# A nanobody against a Pseudovibrio regulator: residue-by-residue notes

## The target and its site

The target is a regulator protein from the marine bacterial genus Pseudovibrio; the sequence shown may be only one domain of it. The binder is a nanobody, a single antibody domain that reaches its target mainly through three loops, CDR1 to CDR3. Both chains are numbered sequentially from the first residue shown, so antibody numbering schemes do not apply.

Target sequence: MTQENERKLSDLIDNGEEPIVYVIVGRGWEEDEGEAEDAIPFNIILTAVDDDSAIRRSLEALGEQGYASAELDQIGLVTEEPDEPTLADAYRDALAGNVAIISFKEG

Starting binder sequence: EVKLVESGGGLVQPGGSLRLSCAASGSTSGFTVNGWYRQTPGKQRDLVADISIDGNTNYGDSVKGRFTISRDNTKNTVYLQMNSLKPEDTAVYYCYGMNSKLRVYWGQGTQVTVSS

The predicted pose of the binder on its target:
């Protein structure tokens, strides 16, 4: 049982919802003819109030990157800051309200 | 091959109306969510509206009450009825579709310009 969904009545929970840090793992295609080997893997770290909101924010951010299509392979929660420095930076950016996208392939 | 094609954009005076269409071509009957985003020059892309296969809708705050999203499952087409248009609604409008496997496709965009 999480204690925090009951007692986060402090400043952030006054609007009735507590932000959750999500990681979305997926792949994107920059071209219409997207073969499997052309996919660019990515991680998106962001905050949202539920899964649907996390997906919507992910789609907004991916659309701005210029992908023609994408696939969201996994949606998970991040409950504490990661140890790996790049992920830790992304986690902190997400808590500040930004959407962090980490792409794993450069053309 | 799935393709989304927007139509219905154009120039309209403030207070006017436009109806955007997003037709899906290709062999897909699997979209569980369809929707629209818009890109205002110099700004981030914003949610306008989306609709689930169950008929649930979601609207961005700035368009709520003025825009209506609907879906015709027999034509595989999504519509955005835009009423009481304002200059701040000027943007490129992109449709999208997402299937049950969370595969997302975006259209190429259609320009809407609201100007006197």
């Amino acid at each position: 049982m999480t204690q925090e969904n009951e007692r986060k009545l402090s400043d952030l929970i006054d609007n009735g919802e507590e932000p959750i840090v999500y990681v979305i793992v997926g792949r994107g295609w920059e071209e219409d003819e997207g073969e499997a080997e052309d996919a660019i893997p990515f991680n998106i770290i962001l905050t949202a109030v539920d899964d649907d909101s996390a997906i919507r924010r992910s789609l907004e951010a991916l659309g701005e990157q210029g992908y023609a299509s994408a696939e969201l392979d996994q949606i998970g929660l991040v409950t504490e800051e990661p140890d790996e420095p790049t992920l830790a930076d992304a986690y902190r950016d997400a808590l500040a309200g930004n959407v962090a996208i980490i792409s794993f392939k450069e053309g | 091959e799935v393709k989304l094609v927007e139509s219905g954009g154009g120039l309209v005076q403030p207070g006017g109306s436009l109806r955007l269409s997003c037709a899906a071509s290709g062999s897909t009957s699997g979209f569980t969510v369809n929707g629209w985003y818009r890109q205002t020059p110099g700004k981030q892309r914003d949610l306008v509206a989306d609709i689930s296969i169950d008929g649930n809708t979601n609207y961005g705050d700035s368009v709520k009450g003025r825009f209506t999203i609907s879906r015709d499952n027999t034509k595989n087409t999504v519509y955005l009825q835009m009423n009481s248009l304002k200059p701040e609604d000027t943007a490129v409008y992109y449709c999208y579709g997402m299937n049950s496997k969370l595969r997302v496709y975006w259209g190429q965009g259609t320009q809407v310009t609201v100007s006197s």

Everything here is computed: the structures are models, and each reported effect on binding comes from a calculated interface score, with no experiment behind it.

The site on the target combines a helix and a neighbouring strand. The helix contributes Ile55, Arg56, Leu59, Glu60, Leu62, Gly63 and Glu64. The strand contributes Ala68, Ser69, Ala70, Glu71 and Leu72, with Trp29 on another strand and Asp32, Glu33 and Tyr67 in loops. It is a mixed surface: greasy patches around Ile55, Leu59 and Leu72, several acidic residues, and one prominent positive charge, Arg56.

In the starting model, CDR3 does much of the work. Binder Leu102 and Val104 form backbone hydrogen bonds with target Leu72 and Ala70, and binder Trp106, a framework residue, does the same with Ala68 while covering Leu59, Leu62 and Tyr67. Binder Met98 rests on Ile55, and Tyr96 on Leu59. From CDR2, Asp50 forms a salt bridge with Arg56, and Asn58 lies against the same arginine. Framework residues Tyr37, Gln44, Arg45 and Leu47 add contacts along the helix from Leu59 to Glu64.

Each step below is compared with the incumbent, the best design so far. A substitution is carried forward only when its design replaces the incumbent.

## CDR3 and CDR2 across the helix and strand

Step 1 is R103H. As a result of this substitution, affinity toward the target is predicted to be neither gained nor lost, and the incumbent stays. Arg103 is in CDR3, where it contacts target Trp29 and Glu71 and hydrogen-bonds to Ser69. His103 keeps only the contact with Glu71. Histidine is still a fairly large side chain, which may be enough here, but the contacts alone do not show why losing the others costs nothing.

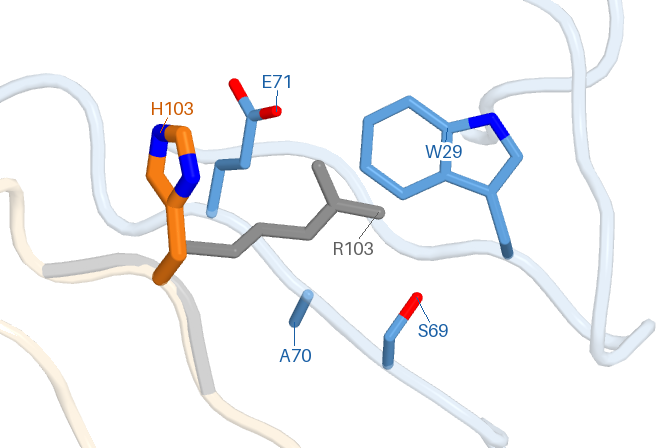
Close-up of R103H, with the old side chain in gray, the new one in orange, and target residues Trp29, Ser69, Ala70 and Glu71 in blue. Here and below, any dashes link polar atoms that lie close in one sampled model; only those that persist from model to model count as bonds in the text.

Step 2 is M98Q. Its modelled outcome strongly destabilizes the complex with the target, so Met98 is retained. In CDR3 of the incumbent, Met98 sits against target Ile55, one greasy side chain on another. With Gln98 the model no longer gives a trustworthy placement. Glutamine is similar in length to methionine but polar, so the likely problem is polarity facing a hydrophobic residue.

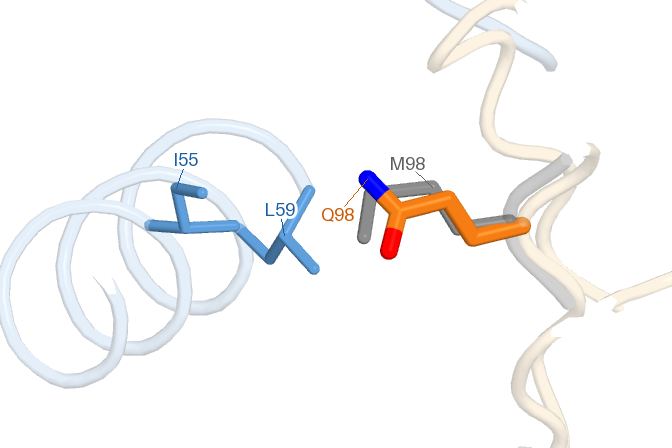
Close-up of M98Q beside target residues Ile55 and Leu59.

Step 3 is D50W. Introducing it into the binder is predicted to lower its affinity for the target by a large margin, and the substitution is dropped. Asp50, in CDR2, forms a salt bridge with target Arg56. Tryptophan is bulky and uncharged, so it cannot replace that pairing, and the modelled complex loses its reliable arrangement. The missing negative charge is a probable cause, though the added bulk could also contribute.

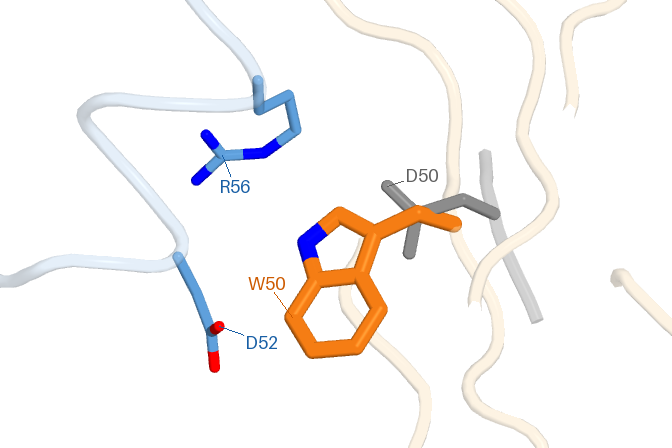
Close-up of D50W, drawn with target residues Asp52 and Arg56.

Step 4 returns to CDR3 with R103N. As a result, affinity toward the target is predicted to be lost, and heavily; Arg103 remains. The arginine's contacts with target Trp29, Glu71 and Ser69 have no dependable counterpart in the variant, whose binding pose is uncertain. Asparagine is smaller than either arginine or the histidine of step 1, so it may simply offer too little side chain to reach Glu71.

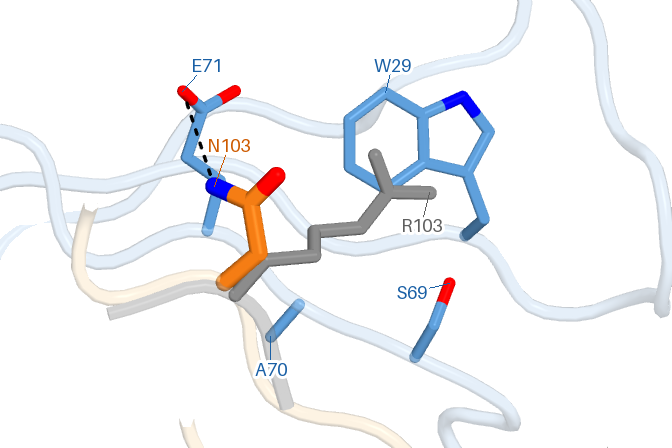
Close-up of R103N, with target residues Trp29, Ser69, Ala70 and Glu71.

Step 5 is Y96R. The computed outcome is a severely destabilized complex with the target, and the incumbent is unchanged. Tyr96, in CDR3, lies against target Leu59. Arginine places a positive charge where the neighbour is purely hydrophobic, a plausible reason why the model cannot settle on a convincing pose.

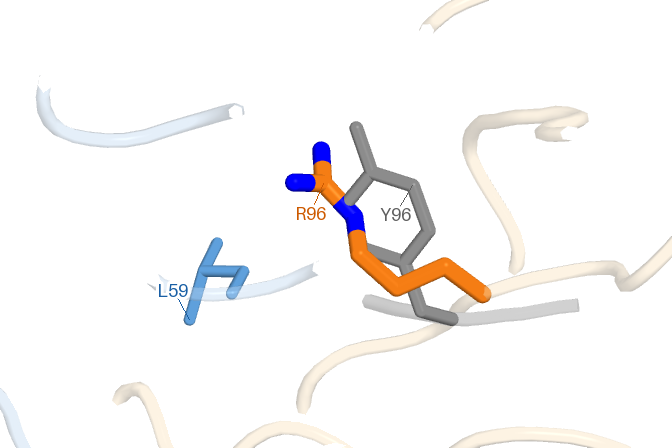
Close-up of Y96R next to target residue Leu59.

Step 6 is M98D, a second test of the residue facing Ile55. Introducing it into the binder is expected to lower affinity for the target greatly, so Met98 stays again. Aspartate is both shorter than methionine and negatively charged, and the contact with Ile55 is not reliably replaced. As with glutamine, the likely fault is a polar group where the target offers a greasy one.

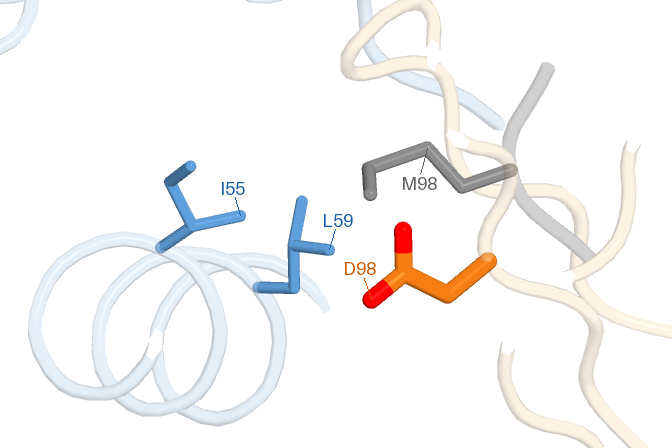
Close-up of M98D, showing target residues Ile55 and Leu59.

## The CDR3 strand contact at Leu59 and Ala70

Step 7 is V104Q. As a result of the substitution, affinity toward the target is predicted to drop sharply, and it is not kept. Val104 does two things in the incumbent: its side chain rests on target Leu59, and its backbone hydrogen-bonds with the backbone of Ala70. The variant yields no dependable pose in which to find either contact. Glutamine is larger and polar, so it probably suits the space beside Leu59 poorly.

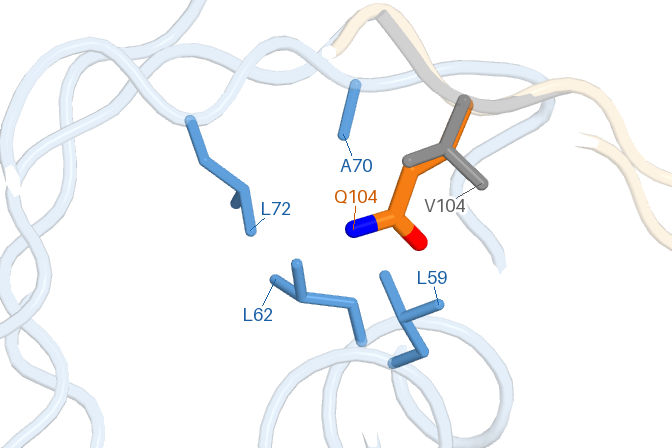
Close-up of V104Q laid onto the earlier design's pose, with target residues Leu59, Leu62, Ala70 and Leu72.

Step 8 is V104H at the same position. In the model, its outcome is again a strongly destabilized complex with the target, and Val104 remains. Histidine brings a polar ring in place of a compact hydrophobic group, and once more the predicted arrangement cannot be trusted. Size, polarity or both could be responsible.

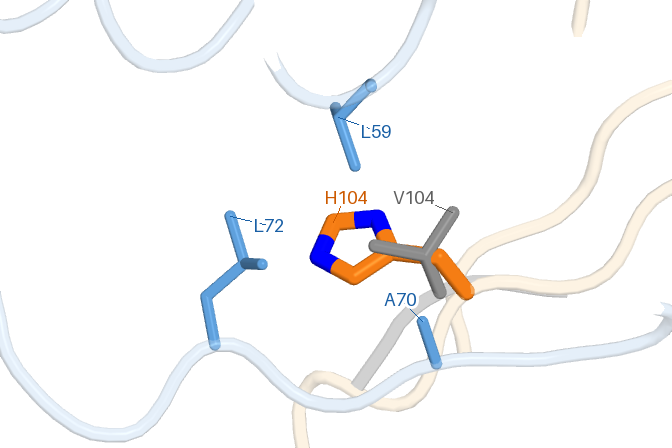
Close-up of V104H, with target residues Leu59, Ala70 and Leu72.

Step 9 is Y105D. Introducing it into the binder raises its predicted affinity for the target, a plain improvement, and the design carrying Asp105 becomes the incumbent. Tyr105, in CDR3, lies against target Ser69; the shorter Asp105 has only faint contact with Ala68 and Ser69. Elsewhere, binder Glu1 now rests against target Glu33, which is not an obviously helpful pairing of two acids. The contacts therefore do not explain the gain. They suggest only that the tyrosine's contact is dispensable.

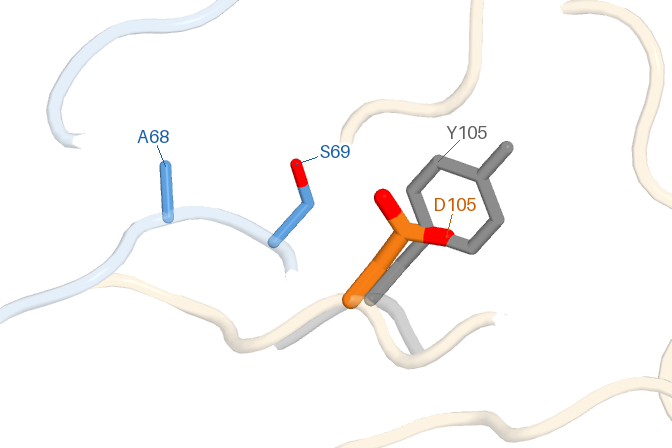
Close-up of Y105D, with target residues Ala68 and Ser69.

## CDR2 over Arg56, and CDR3 at Ile55

Step 10 combines T32S + N58G. As a result of the pair, affinity toward the target is predicted to be lost by a large margin, and neither substitution is carried forward. Residue 32, in CDR1, has no steady contact with the target as either threonine or serine. Residue 58, in CDR2, lies against target Arg56 as asparagine and loses that contact as glycine, which has no side chain to offer. That loss is the more visible candidate, but the two changes were not separated.

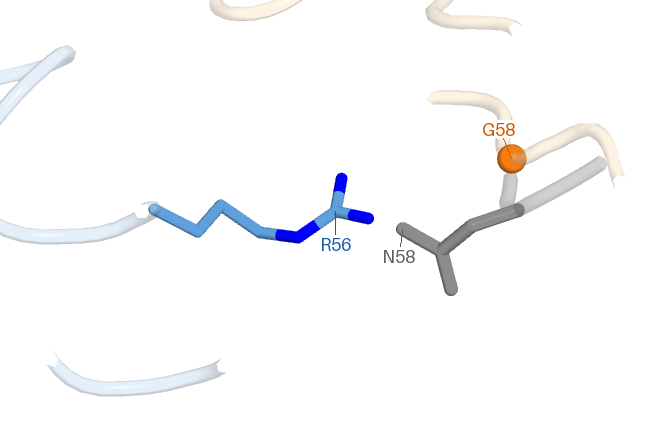
Close-up of N58G beside target residue Arg56.

Step 11 combines D50P + V104L. The modelled outcome badly destabilizes the complex with the target, and both original residues stay. Proline at 50 cannot form the salt bridge that Asp50 makes with target Arg56. Leucine at 104 is hydrophobic like valine but larger, in the place beside Leu59 and Ala70. No credible pose emerges, and the blame cannot be divided between the two.

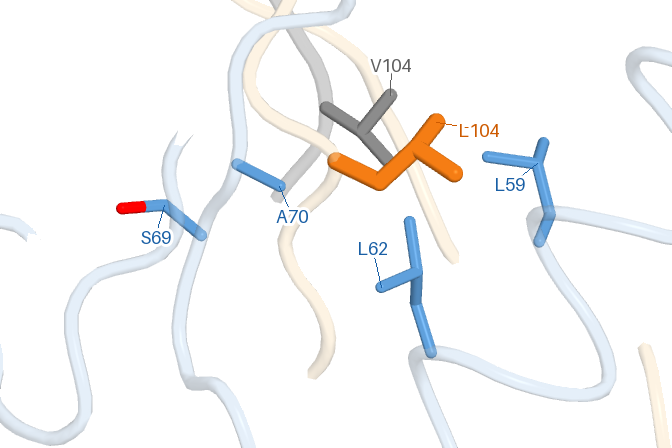
Close-up of V104L laid onto the earlier design's pose, with target residues Leu59, Leu62, Ser69 and Ala70.

Step 12 is N58T. Introducing it into the binder is predicted to keep its affinity for the target about where it was, so the incumbent stands. Thr58 still lies against target Arg56 and adds a hydrogen bond to it. That extra bond brings no predicted benefit, perhaps because this small polar side chain covers the arginine little better than asparagine does.

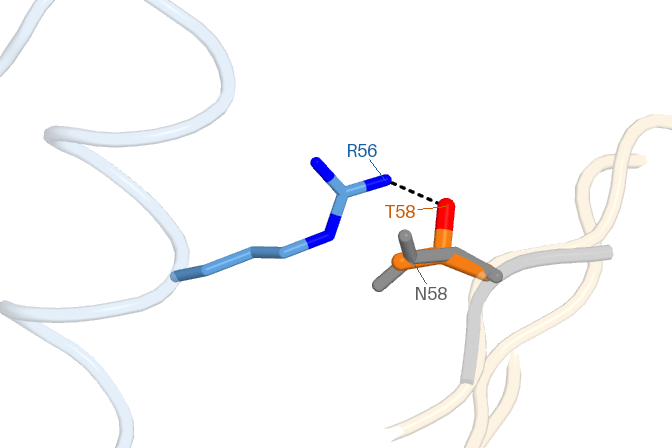
Close-up of N58T with target residue Arg56.

Step 13 is M98I. As a result, affinity toward the target is predicted to be lost, plainly though less drastically than with the polar replacements at this position. Met98 is retained. Isoleucine keeps the hydrophobic character but has only slight contact with target Ile55. Its shorter, branched side chain probably fills the space less well than methionine's long, flexible one.

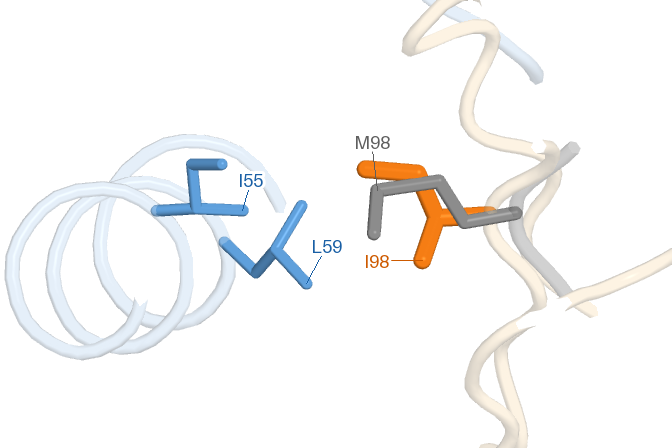
Close-up of M98I, with target residues Ile55 and Leu59.

Step 14 is N58F. Its computed outcome stabilizes the complex with the target, a plain improvement, and Phe58 joins Asp105 in the new incumbent. Both the old and new residues lie against target Arg56, but phenylalanine offers a broad aromatic face, which can sit favourably against an arginine. Binder Leu47 also gains contact with Arg56. Binder Asp46 now sits near target Glu60, a like-charge pairing that is unlikely to help.

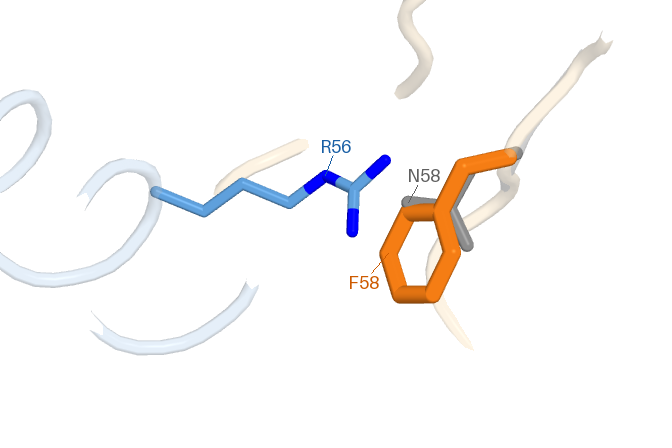
Close-up of N58F against target residue Arg56.

Step 15 is F58E, tested on that incumbent. Introducing it into the binder is predicted to lower its affinity for the target, a plain loss, and Phe58 stays. Glu58 still contacts target Arg56, and its charge is opposite to the arginine's, yet Leu47 loses its contact there. Since Asp50 already pairs with Arg56, a second acid may add less than the aromatic ring it replaces.

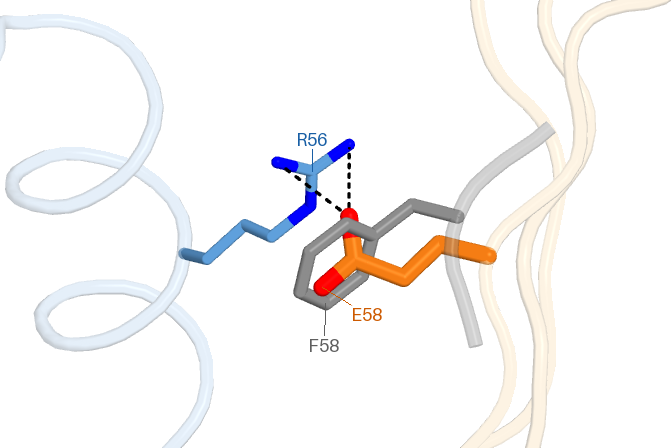
Close-up of F58E with target residue Arg56.

Step 16 combines F58W + V104S. As a result of the pair, affinity toward the target is predicted to be lost on a large scale, and the incumbent is kept. Tryptophan at 58 is still aromatic, whereas serine at 104 is smaller and more polar than the valine that rests on target Leu59. The serine looks the likelier culprit, given the other results at 104, but the pose is unreliable and tryptophan was never tried alone.

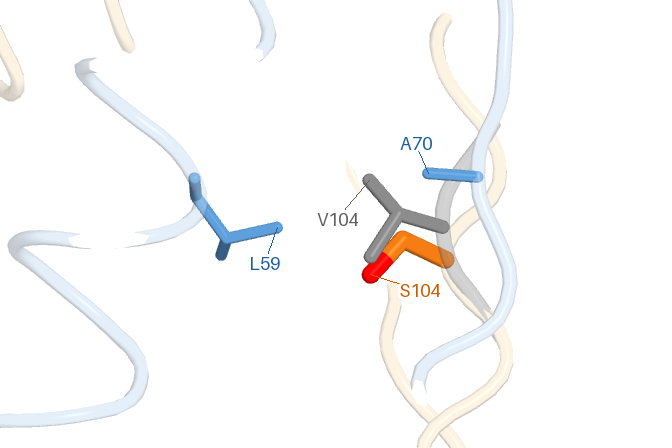
Close-up of V104S, with target residues Leu59 and Ala70.

## The CDR3 contacts at Ile55 and Leu72

Step 17 combines Y96A + L102Y. The modelled outcome stabilizes the complex with the target, a plain gain, and both substitutions enter the incumbent. Ala96 gives up the contact with target Leu59. Tyr102 keeps its contact and backbone hydrogen bond with Leu72 and exchanges Ile75 for Ile55. Other contacts disappear: a hydrogen bond from Tyr37 to the backbone of Arg56, one from the backbone of Arg45 to Glu64, and the contact between Trp106 and Ala68. The larger aromatic residue at 102 may outweigh these losses, but the pair was not split, so neither change can claim the gain.

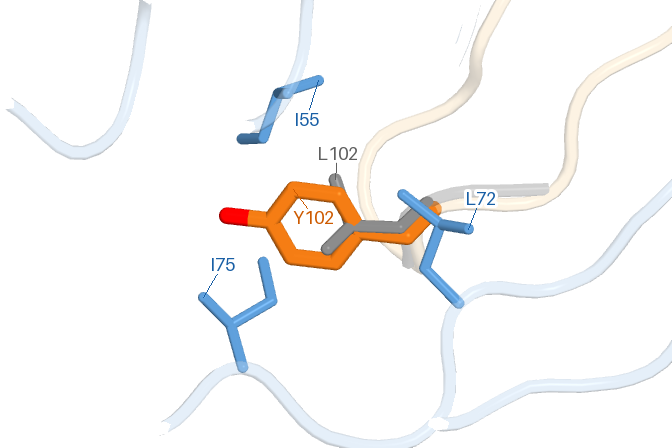
Close-up of L102Y, with target residues Ile55, Leu72 and Ile75.

Step 18 is R103M. Introducing it into the binder is predicted to keep its affinity for the target essentially unchanged, so Arg103 stays. In this incumbent, Arg103 contacts Glu71, forms a salt bridge with it and hydrogen-bonds to Ser69. Met103 retains only the contact with Glu71. As with histidine, a sizeable side chain over Glu71 seems sufficient, and the charge appears not to be essential.

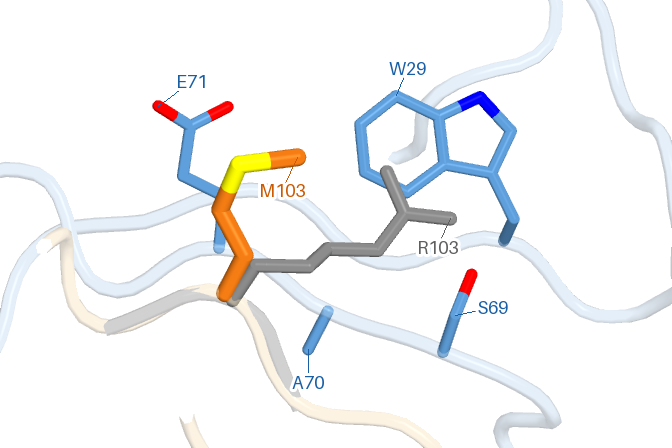
Close-up of R103M, with target residues Trp29, Ser69, Ala70 and Glu71.

Step 19 is K101S. As a result, affinity toward the target is predicted to be neither gained nor lost, and Lys101 remains. This CDR3 residue only grazes target Leu72, as lysine or as serine. With so little contact at stake, a neutral result is unsurprising.

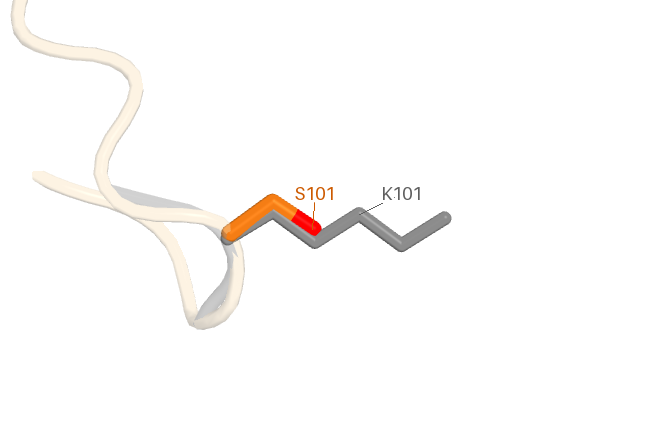
Close-up of K101S, with no target residue close enough to be drawn.

## The finished complex

The best design is the incumbent from step 17. It differs from the start by N58F, Y96A, L102Y and Y105D, and its predicted binding is far better than the starting design's. The model places its interface with confidence.

Final binder sequence: EVKLVESGGGLVQPGGSLRLSCAASGSTSGFTVNGWYRQTPGKQRDLVADISIDGNTFYGDSVKGRFTISRDNTKNTVYLQMNSLKPEDTAVYYCAGMNSKYRVDWGQGTQVTVSS

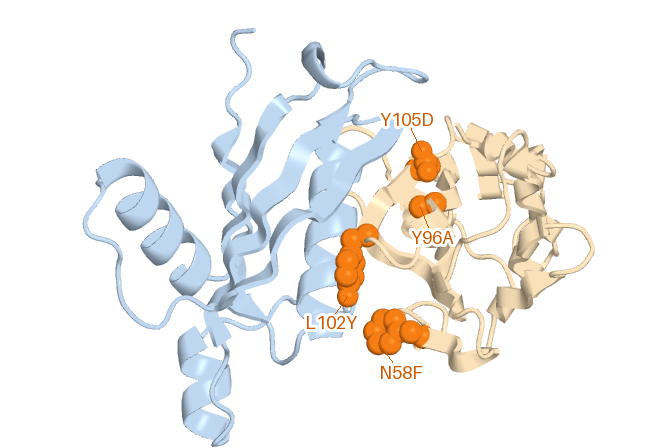
The whole final complex, with the target in pale blue, the binder in pale orange, and the side chains that differ from the start as orange spheres.

## What this target wants from a binder

Around Arg56, the predictions favor an acid at binder position 50 and a broad aromatic at 58. Asp50 supplies the salt bridge, and neither design without it held up, although proline was tested only alongside another change. At 58, phenylalanine is preferred to asparagine, threonine and glutamate. Glycine also fared badly, but only in a pair, and tryptophan remains unresolved for the same reason.

Against Ile55, they favor a long, flexible hydrophobic side chain at 98. Methionine does best; isoleucine is weaker, and the polar glutamine and aspartate are much worse. Beside Leu59 and Ala70, they favor keeping valine at 104. Glutamine and histidine each fail alone, while leucine and serine appear only in failed pairs, so the safest reading is a compact hydrophobic residue.

At 102, next to Ile55 and Leu72, tyrosine is promising, with the caveat that it arrived together with Ala96. That pairing also suggests that position 96 need not contact Leu59, while arginine there is best avoided. Position 103 accepts arginine, histidine or methionine over Glu71, but not asparagine. Position 105 favors aspartate over tyrosine for reasons the contacts leave open, and position 101 tolerates both lysine and serine.

The general lesson is to match each patch in kind: hydrophobic side chains for Ile55 and Leu59, and an acid plus an aromatic for Arg56. Adding one more polar contact is no guarantee of a better prediction, as threonine and glutamate at 58 both show.